# A minibinder for a DnaA C-terminal domain protein

The target is the chromosomal replication initiator DnaA C-terminal domain-containing protein from Candidatus Woesebacteria.

Target sequence: MTQVSKFMILPEVWERIFNTFLESFLFARDKNKLNRYVHSIFSPTERIMFAKRFAACILLSKGQDQRSVARSLRMSLTTISKMNFKLKYEGEGLMPIIEDTLRKQAKEVLKEEIRDIFDLPTKSSLRSPERAKRISDRRKKIERIKEGF

Starting binder: GSEERVRFIFFALIDYLESQLISVGDEEKAAEFRSKAVEAYEEGDADAFIDTFAEGIEYYSENSVDTSVEVYEDFRALISRLAA

Predicted structure:
């Protein structure tokens, strides 16, 4: 009992604390507000850890092998292996969020590729430095999305 | 000329979307998305065209076994083939 009381909050108190914490994220409904909240409540190290873990989940879901993911994100193979296990066996909370992220990425790539078709040279359009830069910037954006980031 | 090729590409995309929508929804919805996409193309309104396409793709995927990710990738493959 002493060891438990030394390290543990009563279960019903912990449940209320955790539910309050979960609800706090629902109050930060837009990205700017959420960004400020996350920067205030988590340390820089915690933010890096959480962001890299989610990024690892995205890259693994895209079919990248664990060694490649570890190199890209500068994470240990042990951590990547744990994330892969969670995706396979404990993924209920992660999979809907990952799927939404992948859908957003696929939509963005298609949107930019459609814009490329609108920018194809025609009789009424001329090659210009402005057009060339727009196309180059778009191609770089597409490649970043395909790579995950 | 190159305008004819661009028109061909856009209408191939529009035709493919319409065909998919017919396969899983009523023909009225397919015609609605086609009409909006054609109007957006003719006005040169890239944002309207893109919004119409995204809405049509989401409608199709809600009514089929294909995920929207798969459908977006199918359209990207079509673009790649036509633009090559």

All structures here are computed models, so every effect on binding is a prediction, not a measurement.

## Contacts of helices 1 and 4

The first variant is Val6→Phe/Ile9→Val/Tyr72→Thr. In binder helix 1, Val6 touches the target's Leu120 and Ile9 its Ile117, while Tyr72 in helix 4 covers target Ala106, Lys107 and Leu110. Per the model, binding moves sharply downward from the starting design, which remains the running best. No reliable bound arrangement emerges, so the loss cannot be traced to any one contact.

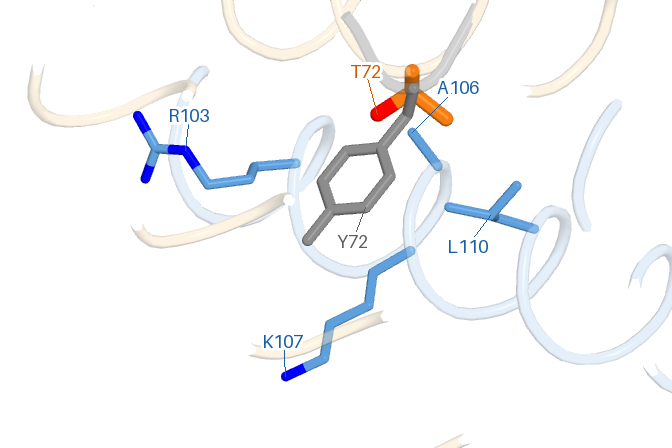
Tyr72→Thr beside target Arg103, Ala106, Lys107 and Leu110, with the old side chain gray, the new one orange and the target's residues blue. Throughout, dashed lines are the polar contacts of just the one model drawn; only those that persist from model to model count as bonds in the text.

Ser2→Gln replaces a helix 1 residue that hydrogen-bonds to the backbone of target Pro121. Predicted affinity turns out essentially unchanged, and Ser2 stays. The longer glutamine only grazes target Leu120 and Pro121, suggesting that the hydrogen bond is worth little.

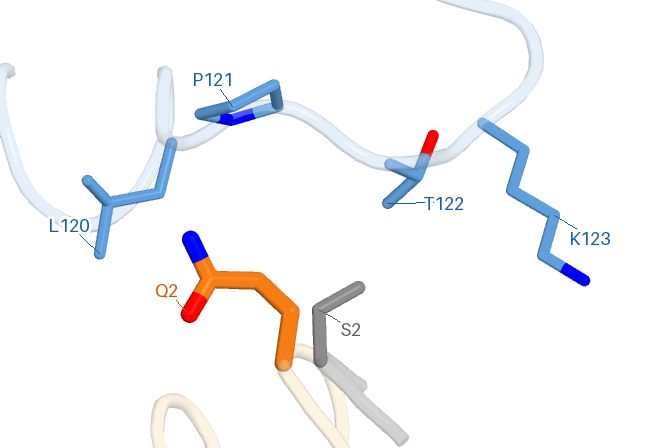
Ser2→Gln near target Leu120, Pro121, Thr122 and Lys123.

## Along the target helix

Ala54→Ile enlarges a helix 3 residue that scarcely reaches target Lys107. Modeled engagement of the target intensifies, and this variant becomes the running best. Ile54 lies against both Lys107 and Lys111 of the target. Lysine carries its charge at the tip of a hydrocarbon stem, and isoleucine probably helps by covering stems that alanine is too short to bury.

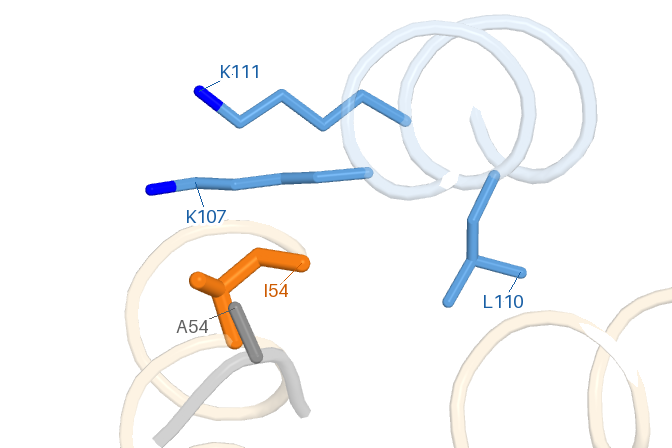
Ala54→Ile with target Lys107, Leu110 and Lys111.

Phe10→Leu/Arg76→Ser alters helices 1 and 4. Phe10 rests on target Ile117 and Phe118. Arg76 touches target Val109 and Leu110 and forms a salt bridge with Glu113, but also sits near the positive Lys146. The resulting binder is predicted to outbind the running best, and both swaps are kept. Leu10 retains both hydrophobic partners, while Ser76 hydrogen-bonds to target Glu113, which binder Ile79 now also touches. Relief of charge repulsion may contribute, though the two swaps' effects cannot be separated.

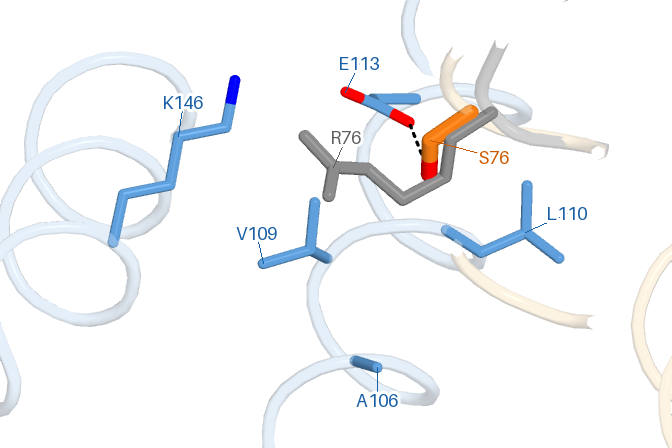
Arg76→Ser with target Ala106, Val109, Leu110, Glu113 and Lys146.

In Glu3→Asp/Tyr72→Leu/Ile79→Tyr, the outgoing Glu3 touches target Thr122, Tyr72 spans target Arg103, Ala106, Lys107 and Leu110, and Ile79 in helix 4 meets target Glu113 and Ile117. Set against the running best, this variant is a roughly equivalent binder in the model and is not adopted. Asp3 keeps its contact, but Leu72 reaches only target Ala106 and Lys107. Tyr79 adds a hydrogen bond to target Asp116, and binder Glu58 pairs with target Lys107, so new polar contacts may offset the reduced coverage.

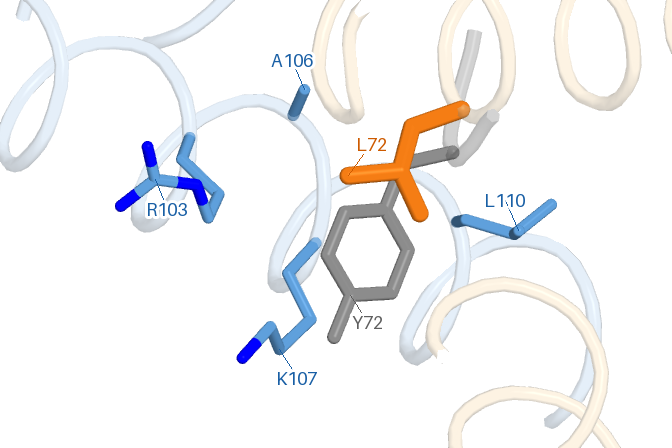
Tyr72→Leu facing target Arg103, Ala106, Lys107 and Leu110.

Ile54→Leu/Glu58→Asp/Tyr59→Phe makes conservative changes in helix 3. Ile54 covers target Lys107 and Lys111, Glu58 brushes target Arg103, and Tyr59 has no stable partner. Computed binding moves neither up nor down appreciably, and the running best stands. Leu54 covers the same lysines, so either aliphatic shape seems to serve. Asp58 forms a salt bridge with target Lys107 without evident net benefit, and Phe59 stays out of contact.

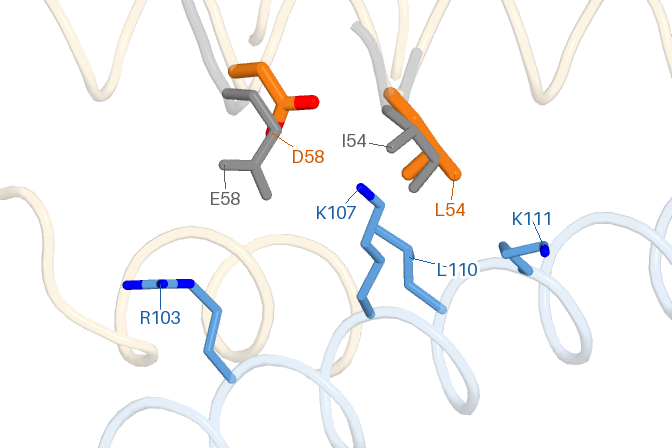
Ile54→Leu and Glu58→Asp near target Arg103, Lys107, Leu110 and Lys111.

Glu3→Leu/Glu58→Tyr removes two binder acids, the first touching target Thr122 and the second just reaching target Arg103. Predicted affinity comes out about the same, and neither swap is kept. Neither new side chain finds a lasting partner, which suggests that these glutamates contribute little in this design.

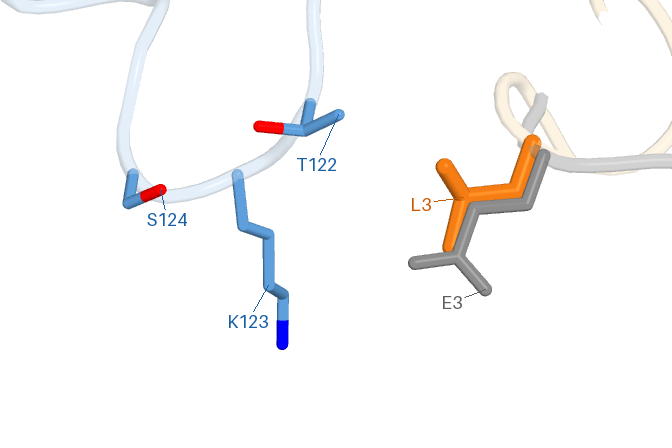
Glu3→Leu near target Thr122, Lys123 and Ser124.

## The N-terminus and the central interface

Ser2→Gln returns, now alongside Leu10, Ile54 and Ser76, again replacing the serine bonded to the backbone of target Pro121. Modeled engagement persists essentially unchanged, and serine is retained. Gln2 once more only skims target Leu120 and Pro121, so the bond looks dispensable in both settings.

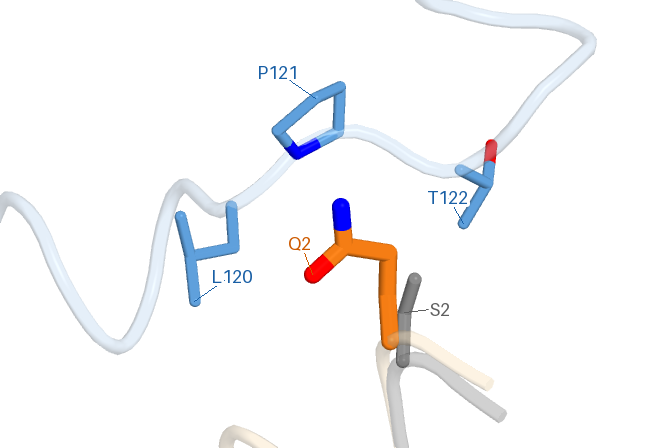
Ser2→Gln beside target Leu120, Pro121 and Thr122.

Ile50→Tyr/Tyr72→Trp/Ile79→Trp introduces large aromatic rings. Ile50 in helix 3 nestles among target Lys111, Ile114 and Arg115, Tyr72 extends from target Arg103 to Leu110, and Ile79 touches target Glu113 and Ile117. This binder is predicted to underperform the running best by a wide margin and is dropped.

Tyr50 hydrogen-bonds to the backbone of target Lys107 and Trp79 to target Glu113, yet Tyr50 leaves target Arg115 and Trp72 leaves Leu110. Binder Glu3, Ile54 and Val69 also lose contacts. The combined bulk may shift the helices out of their close fit, at a cost the new bonds do not repay.

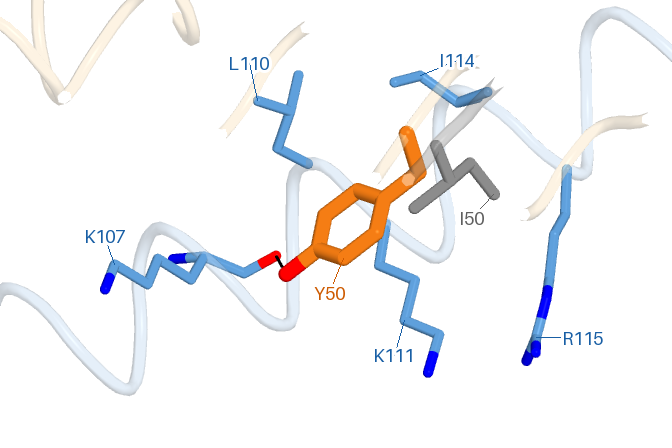
Ile50→Tyr among target Lys107, Leu110, Lys111, Ile114 and Arg115.

Ile57→Gln/Tyr72→Leu changes a helix 3 residue that grazes target Leu110, together with the tyrosine spanning target Arg103 to Leu110. The variant is predicted to be about as strong a binder as the running best, which stays. Gln57 brushes target Lys107, and Leu72 touches only Arg103 and Ala106. Elsewhere, binder Val6, Leu13 and Glu58 pick up target Ile117, Ile114 and Lys107, respectively. Leucine at 72 again appears tolerable, perhaps because other contacts compensate.

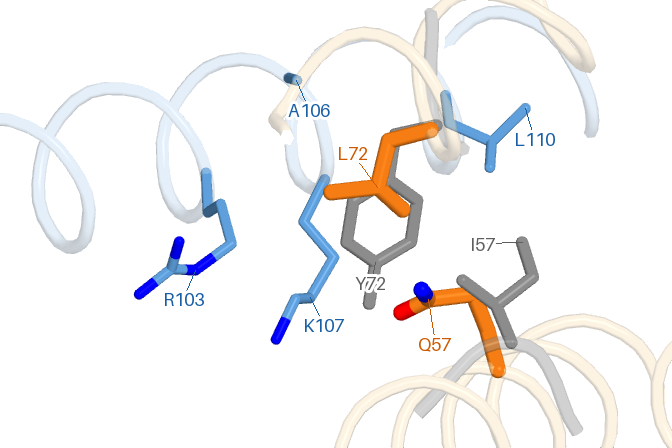
Tyr72→Leu and Ile57→Gln with target Arg103, Ala106, Lys107 and Leu110.

Leu13→Phe enlarges a helix 1 residue in marginal contact with target Ile114 and Ile117. Per the model, binding stays about level, and Leu13 remains. The ring does settle against target Ile114, but the contacts do not explain why this brings no gain.

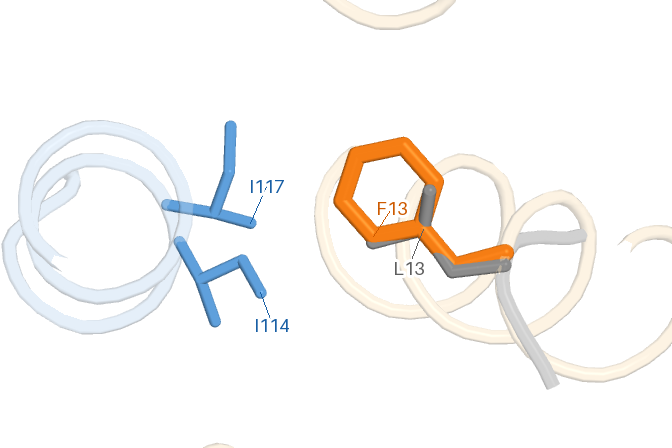
Leu13→Phe next to target Ile114 and Ile117.

## Around the target's Ile114 and Phe118

Val6→Ala/Phe49→Tyr/Val69→Ala involves three binder helices. Val6 touches target Leu120, Phe49 in helix 3 lies on target Ile114 and Phe118, and Val69 in helix 4 meets target Leu102 and Arg103. Predicted affinity turns out higher, and all three swaps enter the running best.

Each new residue keeps its predecessor's partners. Binder Leu13 now meets target Ile114, Ser61 hydrogen-bonds to target Arg103, and Glu3 moves from target Thr122 to Leu120. The Ser2 hydrogen bond disappears, as does the contact of Tyr72 with target Leu110. Smaller residues at both ends may let the binder seat better, though no swap can be credited alone.

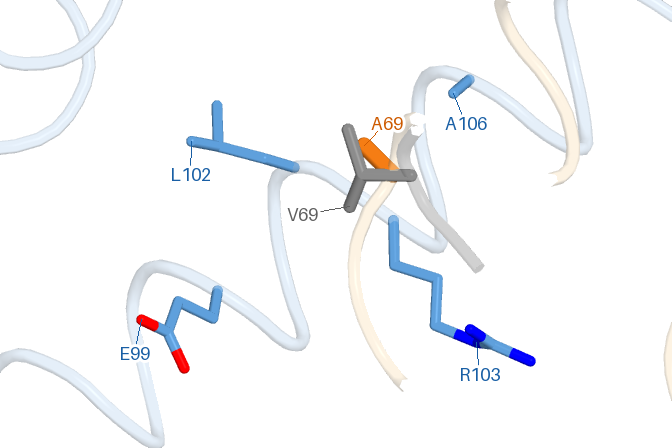
Val69→Ala near target Glu99, Leu102, Arg103 and Ala106.

Tyr49→Asn exchanges the ring lying on target Ile114 and Phe118 for a short amide. Modeled engagement wanes, so Tyr49 stays. Asn49 reaches only target Phe118. Binder Tyr41 and Phe53 gain contacts with this patch, but Leu10 loses target Ile117 and Leu13 loses Ile114. Since phenylalanine and tyrosine both span the patch, it likely needs a broad nonpolar face, which asparagine lacks.

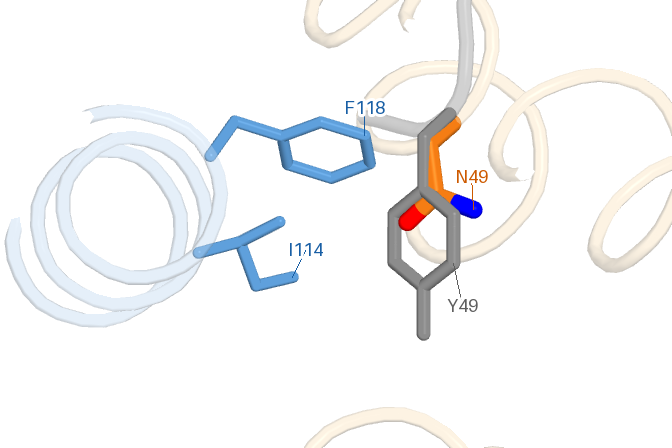
Tyr49→Asn facing target Ile114 and Phe118.

Ala46→Leu/Ile50→Tyr enlarges residues one turn apart in helix 3. Ala46 touches target Phe118, and Ile50 touches target Lys111, Ile114 and Arg115. The new binder is expected to underperform the running best and is set aside. Leu46 spreads onto target Ile114 and Arg115, while Tyr50 keeps only Lys111. Binder Asp47 loses its salt bridge with target Arg115, and Ile54 loses target Lys111. Crowding is a plausible cause, consistent with the earlier Tyr50 variant, although neither tests tyrosine alone.

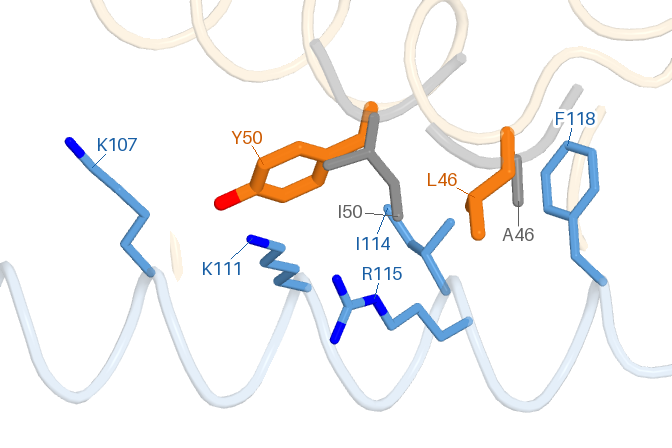
Ile50→Tyr and Ala46→Leu with target Lys107, Lys111, Ile114, Arg115 and Phe118.

## Helix 4 and the target's Ala106

Tyr72→Asn/Glu73→Gly replaces the ring that now covers target Arg103, Ala106 and Lys107, along with a neighbor touching Ala106. This variant is a far weaker binder than the running best in the model and is discarded. Asn72 touches target Ala106 and Leu110, while Gly73 holds no contact. A salt bridge that binder Glu58 makes with target Arg103 breaks, and Glu3 and Ala6 leave target Leu120. Lost nonpolar surface and glycine's tendency to loosen helices could both contribute.

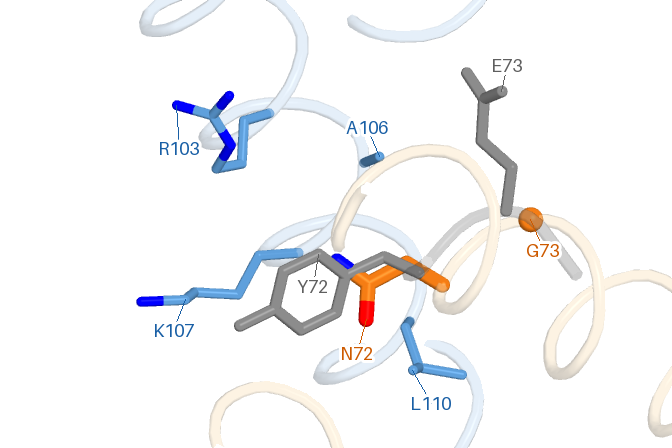
Tyr72→Asn and Glu73→Gly near target Arg103, Ala106, Lys107 and Leu110.

Glu3→Lys/Tyr72→Arg puts positive charges in place of the glutamate on target Leu120 and the tyrosine on target Arg103, Ala106 and Lys107. Computed binding moves steeply downward, and neither swap is retained. Lys3 touches target Pro121, and Arg72 lies along target Ala106, Lys107 and Leu110. Target Arg103 loses its bonds to binder Glu58 and Ser61. Repulsion from this basic stretch of the target is a reasonable inference, though Lys3 may share the blame.

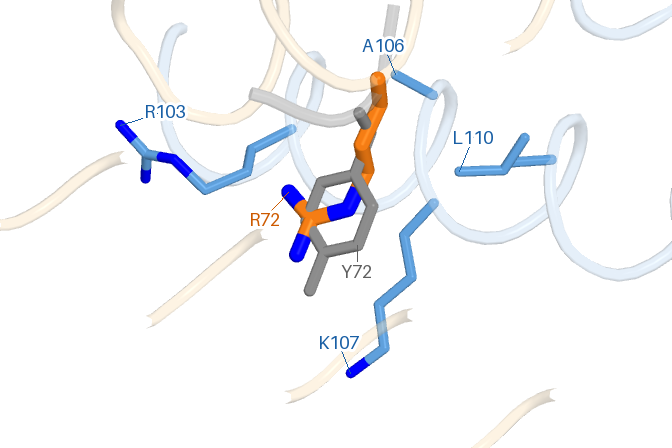
Tyr72→Arg beside target Arg103, Ala106, Lys107 and Leu110.

In Ile50→Leu/Tyr72→Ile/Phe75→Gly, the outgoing Ile50 contacts target Lys111, Ile114 and Arg115, Tyr72 covers target Arg103, Ala106 and Lys107, and Phe75 in helix 4 rests on target Leu110. Predicted affinity turns out much lower, leaving the running best in place. Leu50 keeps all its partners, but Ile72 trades target Arg103 for Leu110, which Gly75 hardly reaches. Removing a ring and placing glycine within the helix probably leaves it poorly supported, although the other swaps may also matter.

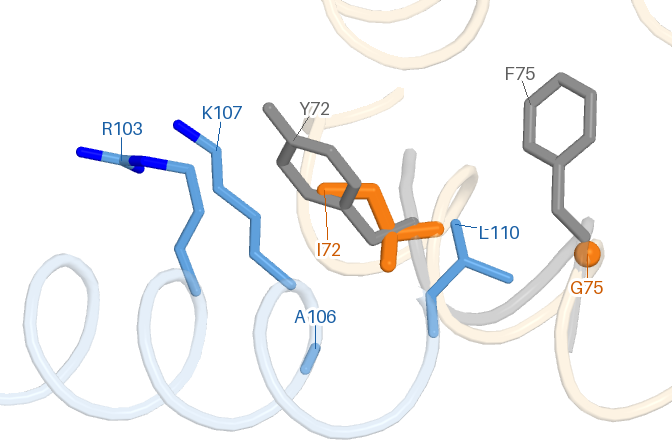
Tyr72→Ile and Phe75→Gly with target Arg103, Ala106, Lys107 and Leu110.

Ile9→Tyr/Ser76→Phe replaces the isoleucine on target Ile117 and the serine hydrogen-bonded to target Glu113. Modeled engagement weakens, and both swaps are rejected. Tyr9 still touches target Ile117. Phe76 gains target Ala106, Val109 and Leu110 but cannot keep the hydrogen bond, and binder Glu73 loses target Ala106. Position 76 may prefer a small polar residue, as both designs with a large one fare worse than their serine counterparts, though each also differs in helix 1.

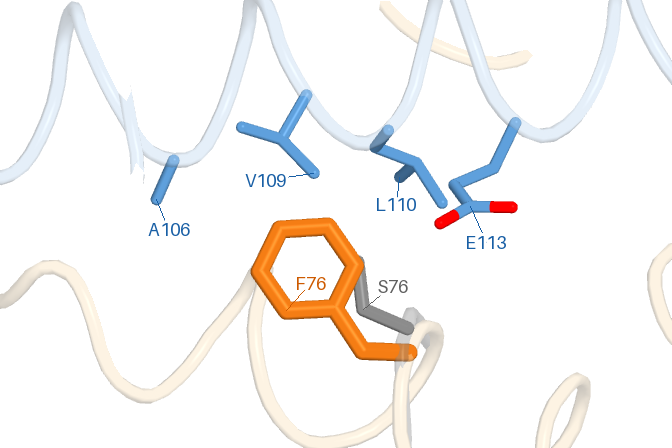
Ser76→Phe with target Ala106, Val109, Leu110 and Glu113.

## What the target wants

The best design overall carries Val6→Ala/Phe10→Leu/Phe49→Tyr/Ala54→Ile/Val69→Ala/Arg76→Ser. It is predicted to bind far better than the start, with a confidently modeled interface.

Final binder: GSEERARFILFALIDYLESQLISVGDEEKAAEFRSKAVEAYEEGDADAYIDTFIEGIEYYSENSVDTSAEVYEDFSALISRLAA

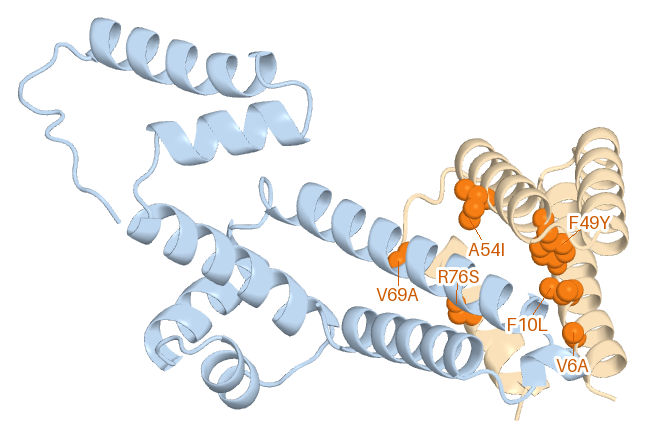
The whole final complex, with the target pale blue, the binder pale orange and the side chains that differ from the start as orange spheres.

The predictions favor close nonpolar coverage of the target helix from Leu102 to Phe118. Its Ile114, Ile117 and Phe118 are held by binder Ile9, Leu10, Leu13, Ala46, Ile50 and Ile79, together with an aromatic ring at 49. Isoleucine or leucine at 54 suits the stems of target Lys107 and Lys111. Single swaps support the choices at 49 and 54, whereas most other preferences rest on combinations.

In helix 4, the models favor Tyr72, with leucine tolerated, Phe75 against target Leu110, and a small polar residue at 76 facing target Glu113. Alanine fits at 6 and 69. Around the rim, binder Asp47 pairs with target Arg115, while Glu58, Ser61 and the backbone of Thr67 and Ser68 engage target Arg103. Position 2 appears to matter little.

The predictions argue against a short polar residue at 49, extra bulk around 46 and 50, glycine within helix 4, and positive charge facing the target's basic residues. They favor added hydrogen bonds only where the surrounding nonpolar fit is preserved.